# Mutating a minibinder against Fulvivirga molybdenum cofactor guanylyltransferase

The target is molybdenum cofactor guanylyltransferase from Fulvivirga.

Target sequence: MTTRKNSDLIGIVLMGGNSQRMGKDKSQISYHDIPQYQYLFQLLSKYCSKVYLSCNAQQPTTIESSFPLIKDVNDNAGPLEGIRSAFKVVNKSILTVPCDMPGINDELILQLINSRNSDLDAVYYSDSDGRINPLFAIWESSCIEELNKFKGDSPRQFLRLVKTKVLKASSEALKNINTPDELKSYQDNQG

Starting binder: SEIERIFDLLQELFASEDDGEKERLQRELERILRESGSRSWSYRLARAFLRHHIRAFRRRKARQ

In silico complex, binder last:
């Protein structure tokens, strides 16, 4: 099987911070025998020329700002801050993956990549209920100018301002895990 | 830089489908990281990635 590496596509693992509903850092949960952020880094390495780890500026850390880490520029920003911070470091299109989606796999990533088009600014998924997952997406570098003008913090609102393609996948494939009950339910279903 | 080279090799290791190539890359990474001595976060992260990869690789071989 030929792995397609894209020289103009940079991988971004959105590590985020602690989740109160989970009681621990979502990036450290092991869905696949290793911490989720490591699984996602390994997964993106097959398709992206470089992979960065994006983290929240509010995380207590002795971590210096150095490759492969991107820290958020503004510590009060909402969900778009990781995207903005990534674009300030890289001058290329990005593929972002959040740590709370254990169902992310090769097939879903390849579908995003194969749907890229020079007429589009972003590609992302919607489930059968119409829920979108905007942090699991490809954001073309053409987004940068409009993102710099956008004053909100809602990925959904921003995506209305640019040219997008929406792919469909099952609610099970796109599930976010935000509570211990959801984690247990997911693990039982994988058995 | 050396840290960028280390992560380039790790990405190549993760993307490879050939066990011989994986073992060669693993040995090269072990050598570079041992010789570095750096304690920076990025080097500690690289060591963690390699350690987890080696454990996963050994588990798969043991099940064959």
């Amino acid at each position: 099987m030929t792995t397609r590496k894209n020289s103009d596509l940079i991988g971004i693992v959105l590590m985020g911070g602690n989740s109160q509903r989970m009681g621990k850092d979502k990036s450290q949960i092991s869905y696949h025998d290793i911490p989720q952020y490591q699984y996602l880094f390994q997964l993106l390495s097959k398709y992206c020329s470089k992979v960065y780890l994006s983290c929240n500026a509010q995380q207590p850390t002795t971590i210096e700002s150095s490759f492969p880490l991107i820290k958020d520029v503004n510590d009060n920003a909402g969900p778009l801050e990781g995207i903005r911070s990534a674009f300030k470091v890289v001058n290329k299109s990005i593929l972002t993956v959040p740590c709370d989606m254990p169902g992310i796999n090769d097939e879903l990533i390849l579908q995003l990549i194969n749907s890229r088009n020079s007429d589009l600014d972003a590609v992302y998924y919607s489930d059968s209920d119409g829920r979108i997952n905007p942090l699991f997406a490809i954001w073309e570098s053409s987004c940068i100018e409009e993102l710099n003008k956008f004053k909100g913090d809602s990925p959904r609102q921003f995506l209305r301002l640019v040219k997008t393609k929406v792919l469909k996948a099952s609610s099970e494939a796109l599930k976010n895990i935000n509570t211990p009950d959801e984690l247990k339910s997911y693990q039982d279903n994988q058995g | 830089s050396e840290i960028e080279r280390i992560f380039d090799l790790l990405q190549e290791l993760f993307a490879s489908e050939d066990d011989g190539e994986k073992e060669r890359l693993q040995r090269e990474l072990e050598r570079i990281l041992r010789e570095s001595g750096s304690r920076s976060w990025s080097y500690r992260l690289a060591r963690a990635f390699l350690r987890h990869h080696i454990r996963a690789f050994r588990r798969r071989k043991a099940r064959q």

All structures and outcomes here are computed predictions, with no experimental testing behind them.

## The surface around the target's Phe41

Predicted binding verdict, D8N+F14N+E17Y+A48M in the binder: much worsened. The mutant has no reliable docked position. In the starting design, our baseline, binder Asp8 forms a salt bridge with target Lys50, and binder Phe14 covers target Phe41, Gln42 and Ser45. Asparagine supplies neither the charge nor the broad nonpolar face, which may explain the result. Binder Glu17 and Ala48 have little or no contact to lose.

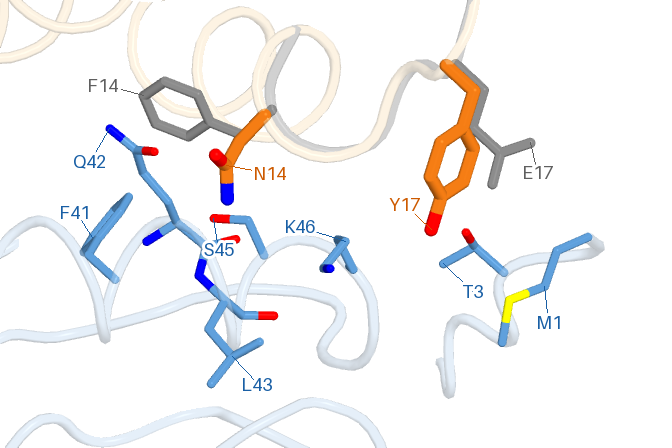
F14N and E17Y are overlaid on the baseline pose near target Thr3, Phe41, Gln42 and Ser45, with old side chains gray, new ones orange and target residues blue. In every panel, a dashed line is a polar contact in that particular model; the discussion ignores those that don't recur across predictions.

Adding F14G+S40Y+F49N+R59L to the binder is expected to make binding far weaker. Again, no convincing pose emerges. Binder Phe49, on helix 3, normally rests against target Tyr37, Gln38 and Phe41, so this mutant strips rings from both sides of target Phe41. That seems a likelier cause than changing binder Ser40 and Arg59, which only graze the target.

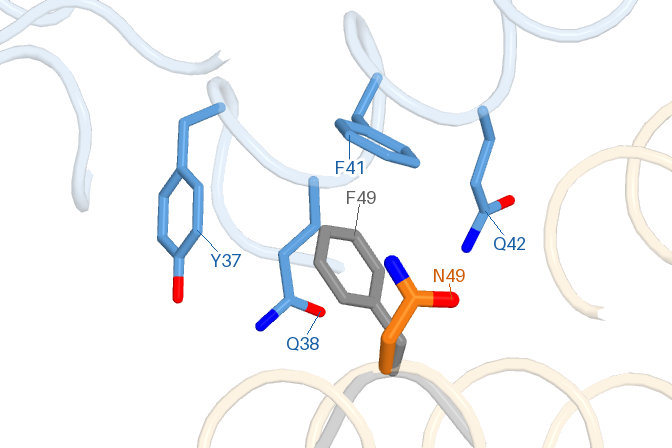
F49N is overlaid on the baseline pose beside target Tyr37, Gln38, Phe41 and Gln42.

The Q11L+L45Q mutant's predicted affinity sinks far below the baseline, and its placement is uncertain. Binder Gln11 lies against target Ser45 and Lys50 and hydrogen-bonds to the backbone of target Cys48 and Val51, bonds a leucine side chain cannot make. Meanwhile, binder Leu45, which leans on target Tyr37, turns polar. Either change could be responsible.

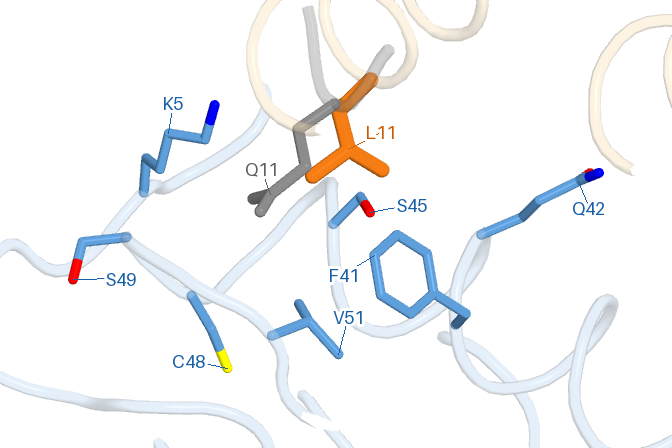
Q11L is overlaid on the baseline pose near target Phe41, Ser45, Cys48 and Val51.

## Helix 1 and the target's Gln38

Predicted binding verdict, F14M+A48N in the binder: worsened. Binder Met14 still reaches target Phe41 and Gln42 but misses Ser45, and binder Ala15 comes away from target Lys46. Binder Asn48 only brushes target Gln38, as alanine does. Binder Phe7 and Trp41 pick up contacts, apparently too little compensation for trading a flat ring for a flexible chain.

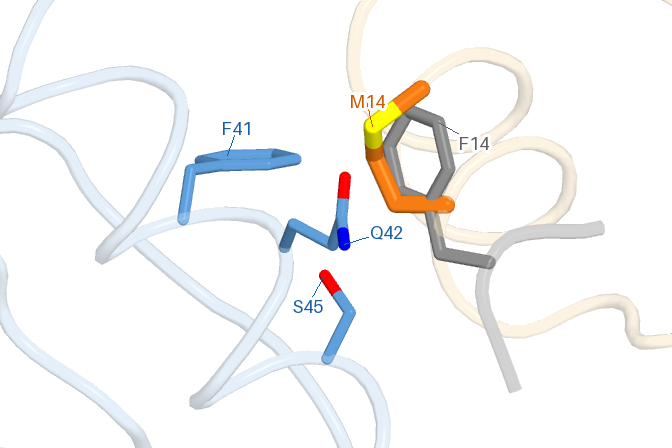
F14M is shown against target Phe41, Gln42 and Ser45.

Adding D8N+F14M to the binder is predicted to make binding much weaker. Binder Met14 again falls short of target Ser45, and neutral Asn8 gives up the salt bridge to target Lys50, merely skimming target Phe67. The steeper drop than in the previous mutant suggests that the charge matters, although the two also differ at binder position 48.

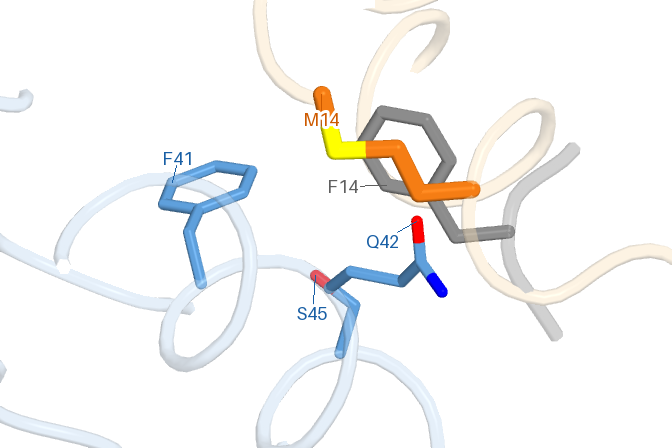
F14M, from the D8N+F14M mutant, is shown with target Phe41, Gln42 and Ser45.

The F7W+D8E+A15T+S42A mutant's modelled affinity falls below the baseline. Binder Trp7 keeps phenylalanine's partners, target Phe41, Phe67 and Pro68, and binder Thr15 adds target Ser45 to its Lys46 contact. The losses are mostly polar. Binder Glu8 keeps its charge but not the salt bridge, binder Ala42 lacks the hydroxyl that bonds to target Ser66 and the Phe67 backbone, and binder Gln11 loses its bonds to the target backbone. Together these plausibly account for the decline.

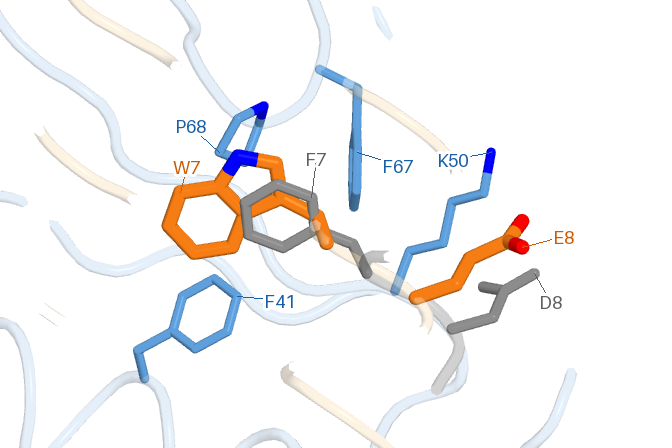
F7W and D8E are shown near target Phe41, Lys50, Phe67 and Pro68.

Predicted binding verdict, F7W+A48E in the binder: improved. Binder Trp7 presents a larger ring to the same nonpolar patch of target Phe41, Phe67 and Pro68. Binder Glu48 is long enough to hydrogen-bond with target Gln38, which alanine hardly reaches. Both are plausible gains, and neither is tried alone. This pair becomes the baseline.

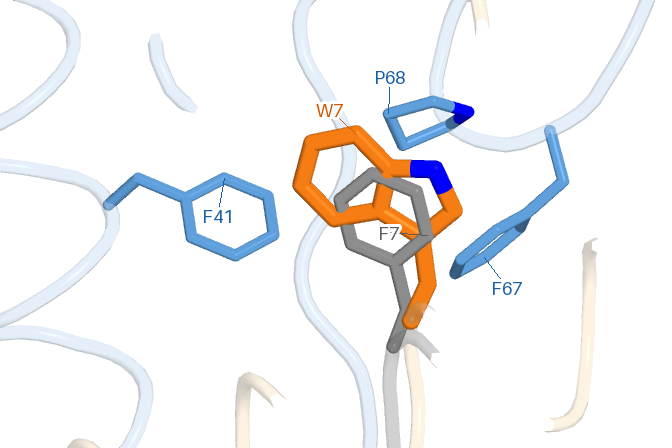
F7W is shown against target Phe41, Phe67 and Pro68.

Adding E4D+F14T to the binder is expected to make binding far weaker. Binder Asp4 keeps glutamate's contact with target Phe67, but small, branched Thr14 loses target Phe41 and Ser45, retaining only Gln42. Helix 3 rearranges too: binder Ser42 releases the target Phe67 backbone, and binder Glu48 switches from target Gln38 to Tyr37. The missing ring is the more obvious suspect.

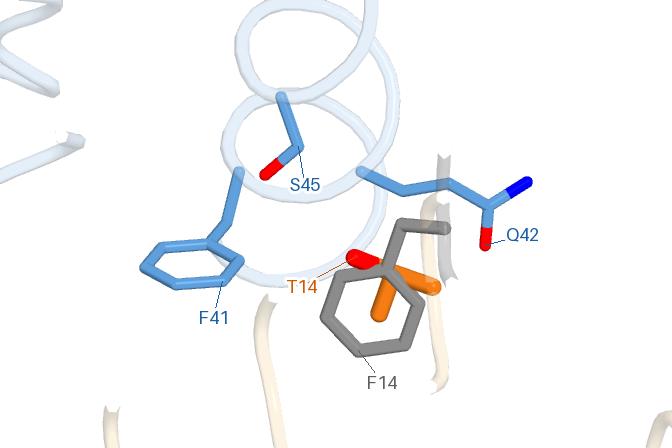
F14T is shown beside target Phe41, Gln42 and Ser45.

The I3F+F14M mutant's predicted affinity drops far below the baseline. Binder Phe3 settles on target Pro68, whereas isoleucine only skims target Phe67. However, binder Met14 once more loses target Ser45, and binder Glu48 and His52 both stop hydrogen-bonding to target Gln38. Extra packing at the edge apparently cannot offset these losses.

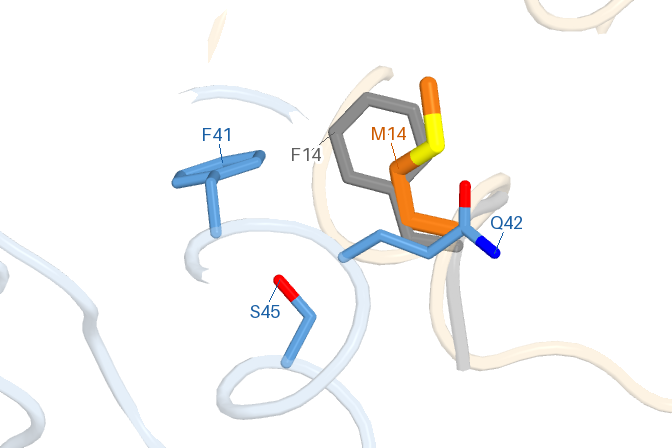
F14M, from the I3F+F14M mutant, is shown with target Phe41, Gln42 and Ser45.

## The rim and the central packing

Predicted binding verdict, E17L+H53F in the binder: much worsened. The mutant cannot be placed with confidence. Binder Glu17, in a loop, only grazes target Thr3, and binder His53 has no consistent partner, so the contacts do not explain this result.

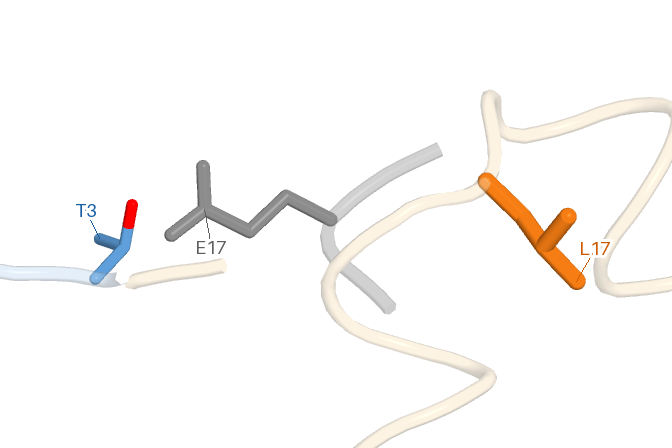
E17L is overlaid on the baseline pose near target Thr3.

Adding E12P+E48M to the binder is predicted to make binding far weaker. Binder Pro12 loses glutamate's faint contact with target Lys5 and, lacking a backbone NH, probably distorts helix 1. Binder Met48 only brushes target Tyr37 and Gln38, giving up glutamate's hydrogen bond, although the backbone of binder Phe49 now bonds to target Gln38.

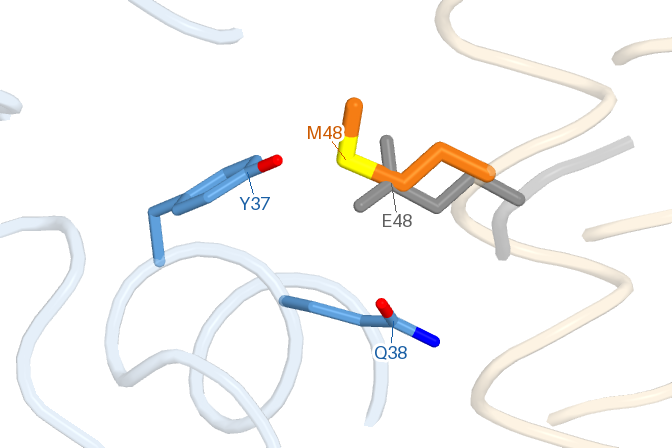
E48M is shown beside target Tyr37 and Gln38.

The Q11H+F14L+L45F+F49V mutant's computed affinity sinks far below the baseline. Binder His11 hydrogen-bonds to target Ser45 instead of the Val51 backbone. Binder Phe45 spreads beyond target Tyr37 to Gln38, Phe41, Leu53 and Pro68. But binder Leu14 keeps only target Ser45, binder Val49 touches only target Gln42, and the bonds from binder Glu48 and His52 to target Gln38 disappear. One new ring does not seem to replace the two removed.

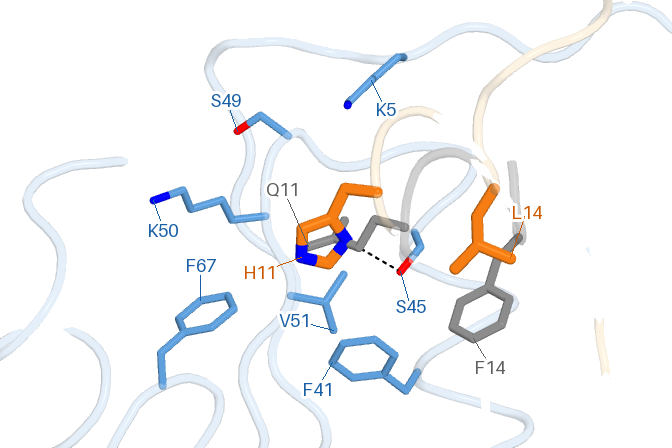
Q11H and F14L are shown near target Phe41, Ser45, Lys50 and Val51.

Predicted binding verdict, E4D+D8A+A15F+E48V in the binder: much worsened. No dependable pose is found. Binder Ala8 and Val48 cannot make the polar links to target Lys50 and Gln38, and binder Phe15 may crowd target Ser45 and Lys46, which alanine lightly touches. Shortening binder Glu4, beside target Phe67, has no separable effect.

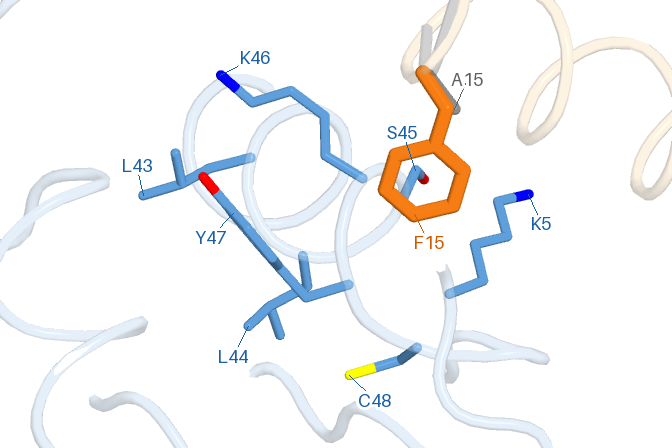
A15F is overlaid on the baseline pose near target Lys5, Ser45 and Lys46.

Adding D8N+S42D+L45M+F49Y to the binder is expected to make binding much weaker, and leaves the pose uncertain. Binder Asn8 removes the charge facing target Lys50, while binder Asp42 replaces the hydroxyl bonded to the target Phe67 backbone. Binder Met45 and Tyr49 also alter the packing around target Tyr37, so there are too many candidates to blame just one.

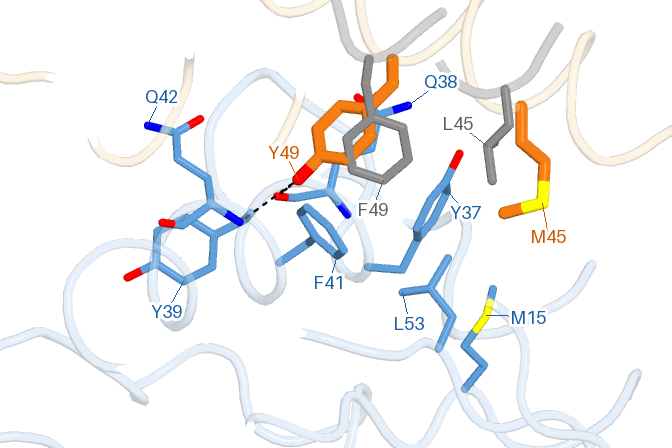
F49Y and L45M are shown near target Tyr37, Gln38, Phe41 and Leu53.

The Q11M+H53Y mutant's predicted affinity rises above the baseline. Binder Met11 keeps glutamine's packing against target Phe41, Ser45, Lys50 and Val51, without the bond to the Val51 backbone. Methionine is unbranched and flexible, so it may fit here better than the leucine or histidine tried earlier. Binder Tyr53 just reaches target Gln42, where histidine has no steady contact, and binder Glu48 loses its bond to target Gln38. Credit cannot be divided, and both mutations join the baseline.

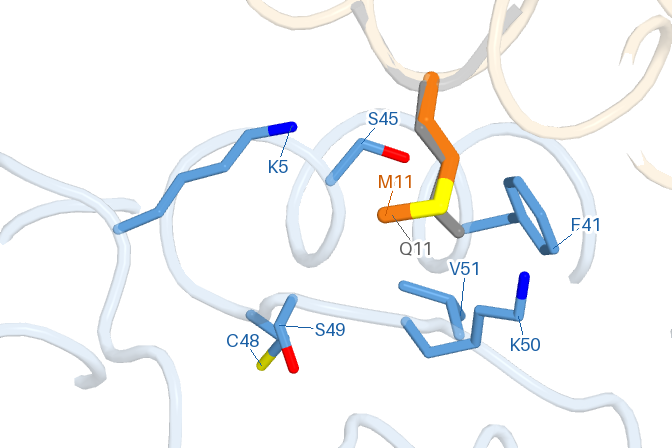
Q11M is shown among target Phe41, Ser45, Lys50 and Val51.

## Helix 3 and the target's N-terminus

Predicted binding verdict, F49Y+R59K in the binder: much worsened. This mutant also lacks a trustworthy pose. Binder Arg59 scarcely meets target Asp33, and lysine preserves its charge, so suspicion falls on binder Tyr49. Its hydroxyl may be hard to accommodate where phenylalanine nestles against target Tyr37, Gln38 and Phe41.

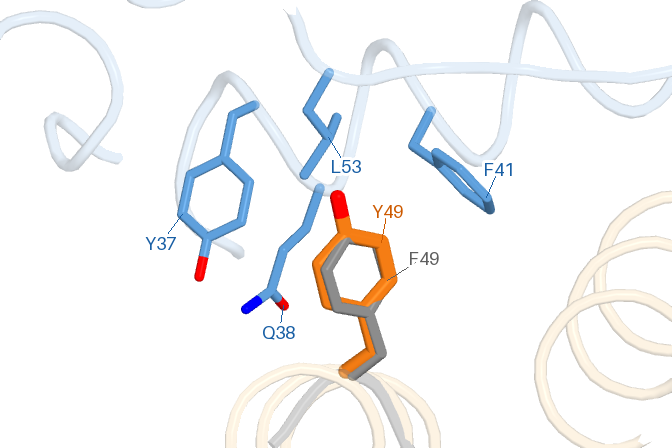
F49Y is shown beside target Tyr37, Gln38, Phe41 and Leu53.

Adding E12D+E30Q+W41Y+H52N to the binder is predicted to make binding tighter. Binder Asp12 forms salt bridges with target Arg4 and Lys5, where glutamate has no steady partner. Binder Asp8 leaves target Lys50 for the same basic pair, and binder Met11 gains contact with target Arg4.

Binder Tyr41 keeps tryptophan's packing on target Ile63 and Leu69. Binder Asn52 retains histidine's contact with target Ile34 and its bond to Gln38, but loses Pro35. Position 30 of the binder has no steady contact before or after. The new charge pairing is the likeliest source of the gain, though nothing isolates it. All four mutations are kept.

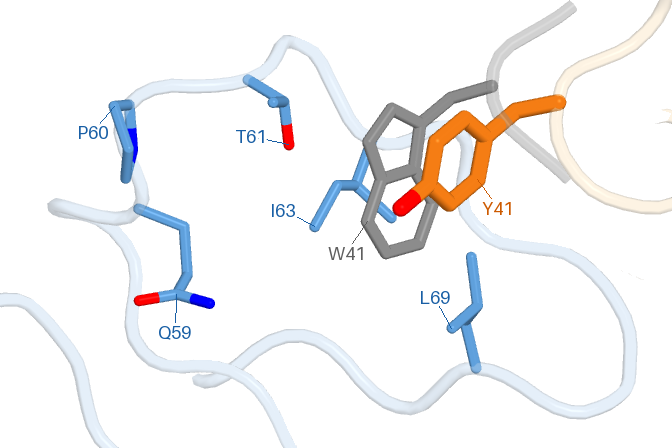
W41Y is shown near target Ile63 and Leu69.

## The whole interface

The best design overall carries F7W+Q11M+E12D+E30Q+W41Y+A48E+H52N+H53Y. It has a confidently modelled interface and is predicted to bind far better than the starting binder.

Final binder: SEIERIWDLLMDLFASEDDGEKERLQRELQRILRESGSRSYSYRLAREFLRNYIRAFRRRKARQ

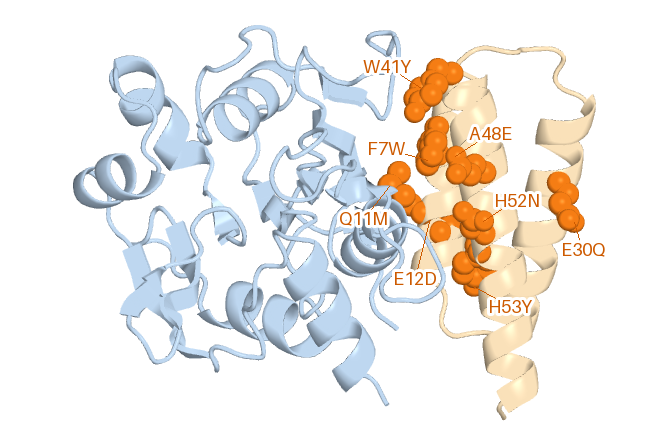
The final complex shows the target in pale blue and the binder in pale orange, with side chains that differ from the start as orange spheres.

The predictions favor nonpolar packing around target Phe41, supplied by binder Trp7, Met11, Phe14 and Phe49. Beside this core, they favor binder Leu45 on target Tyr37 and an aromatic residue at binder position 41 over target Ile63 and Leu69.

Around the edges, they favor binder Asp8 and Asp12 facing target Arg4 and Lys5, and binder Ser42 bonding to the target Phe67 backbone. Binder Glu48 and Asn52 serve as polar partners for target Gln38, and both hydrogen-bond to it in the final model.

They disfavor replacing binder Phe14 or Phe49, even with methionine or tyrosine respectively. Changing binder Asp8, making binder position 48 nonpolar and putting proline in helix 1 also go with weaker predicted binding. Every mutant combines several mutations, so the patterns that recur, especially at binder positions 8, 14 and 49, deserve the most weight.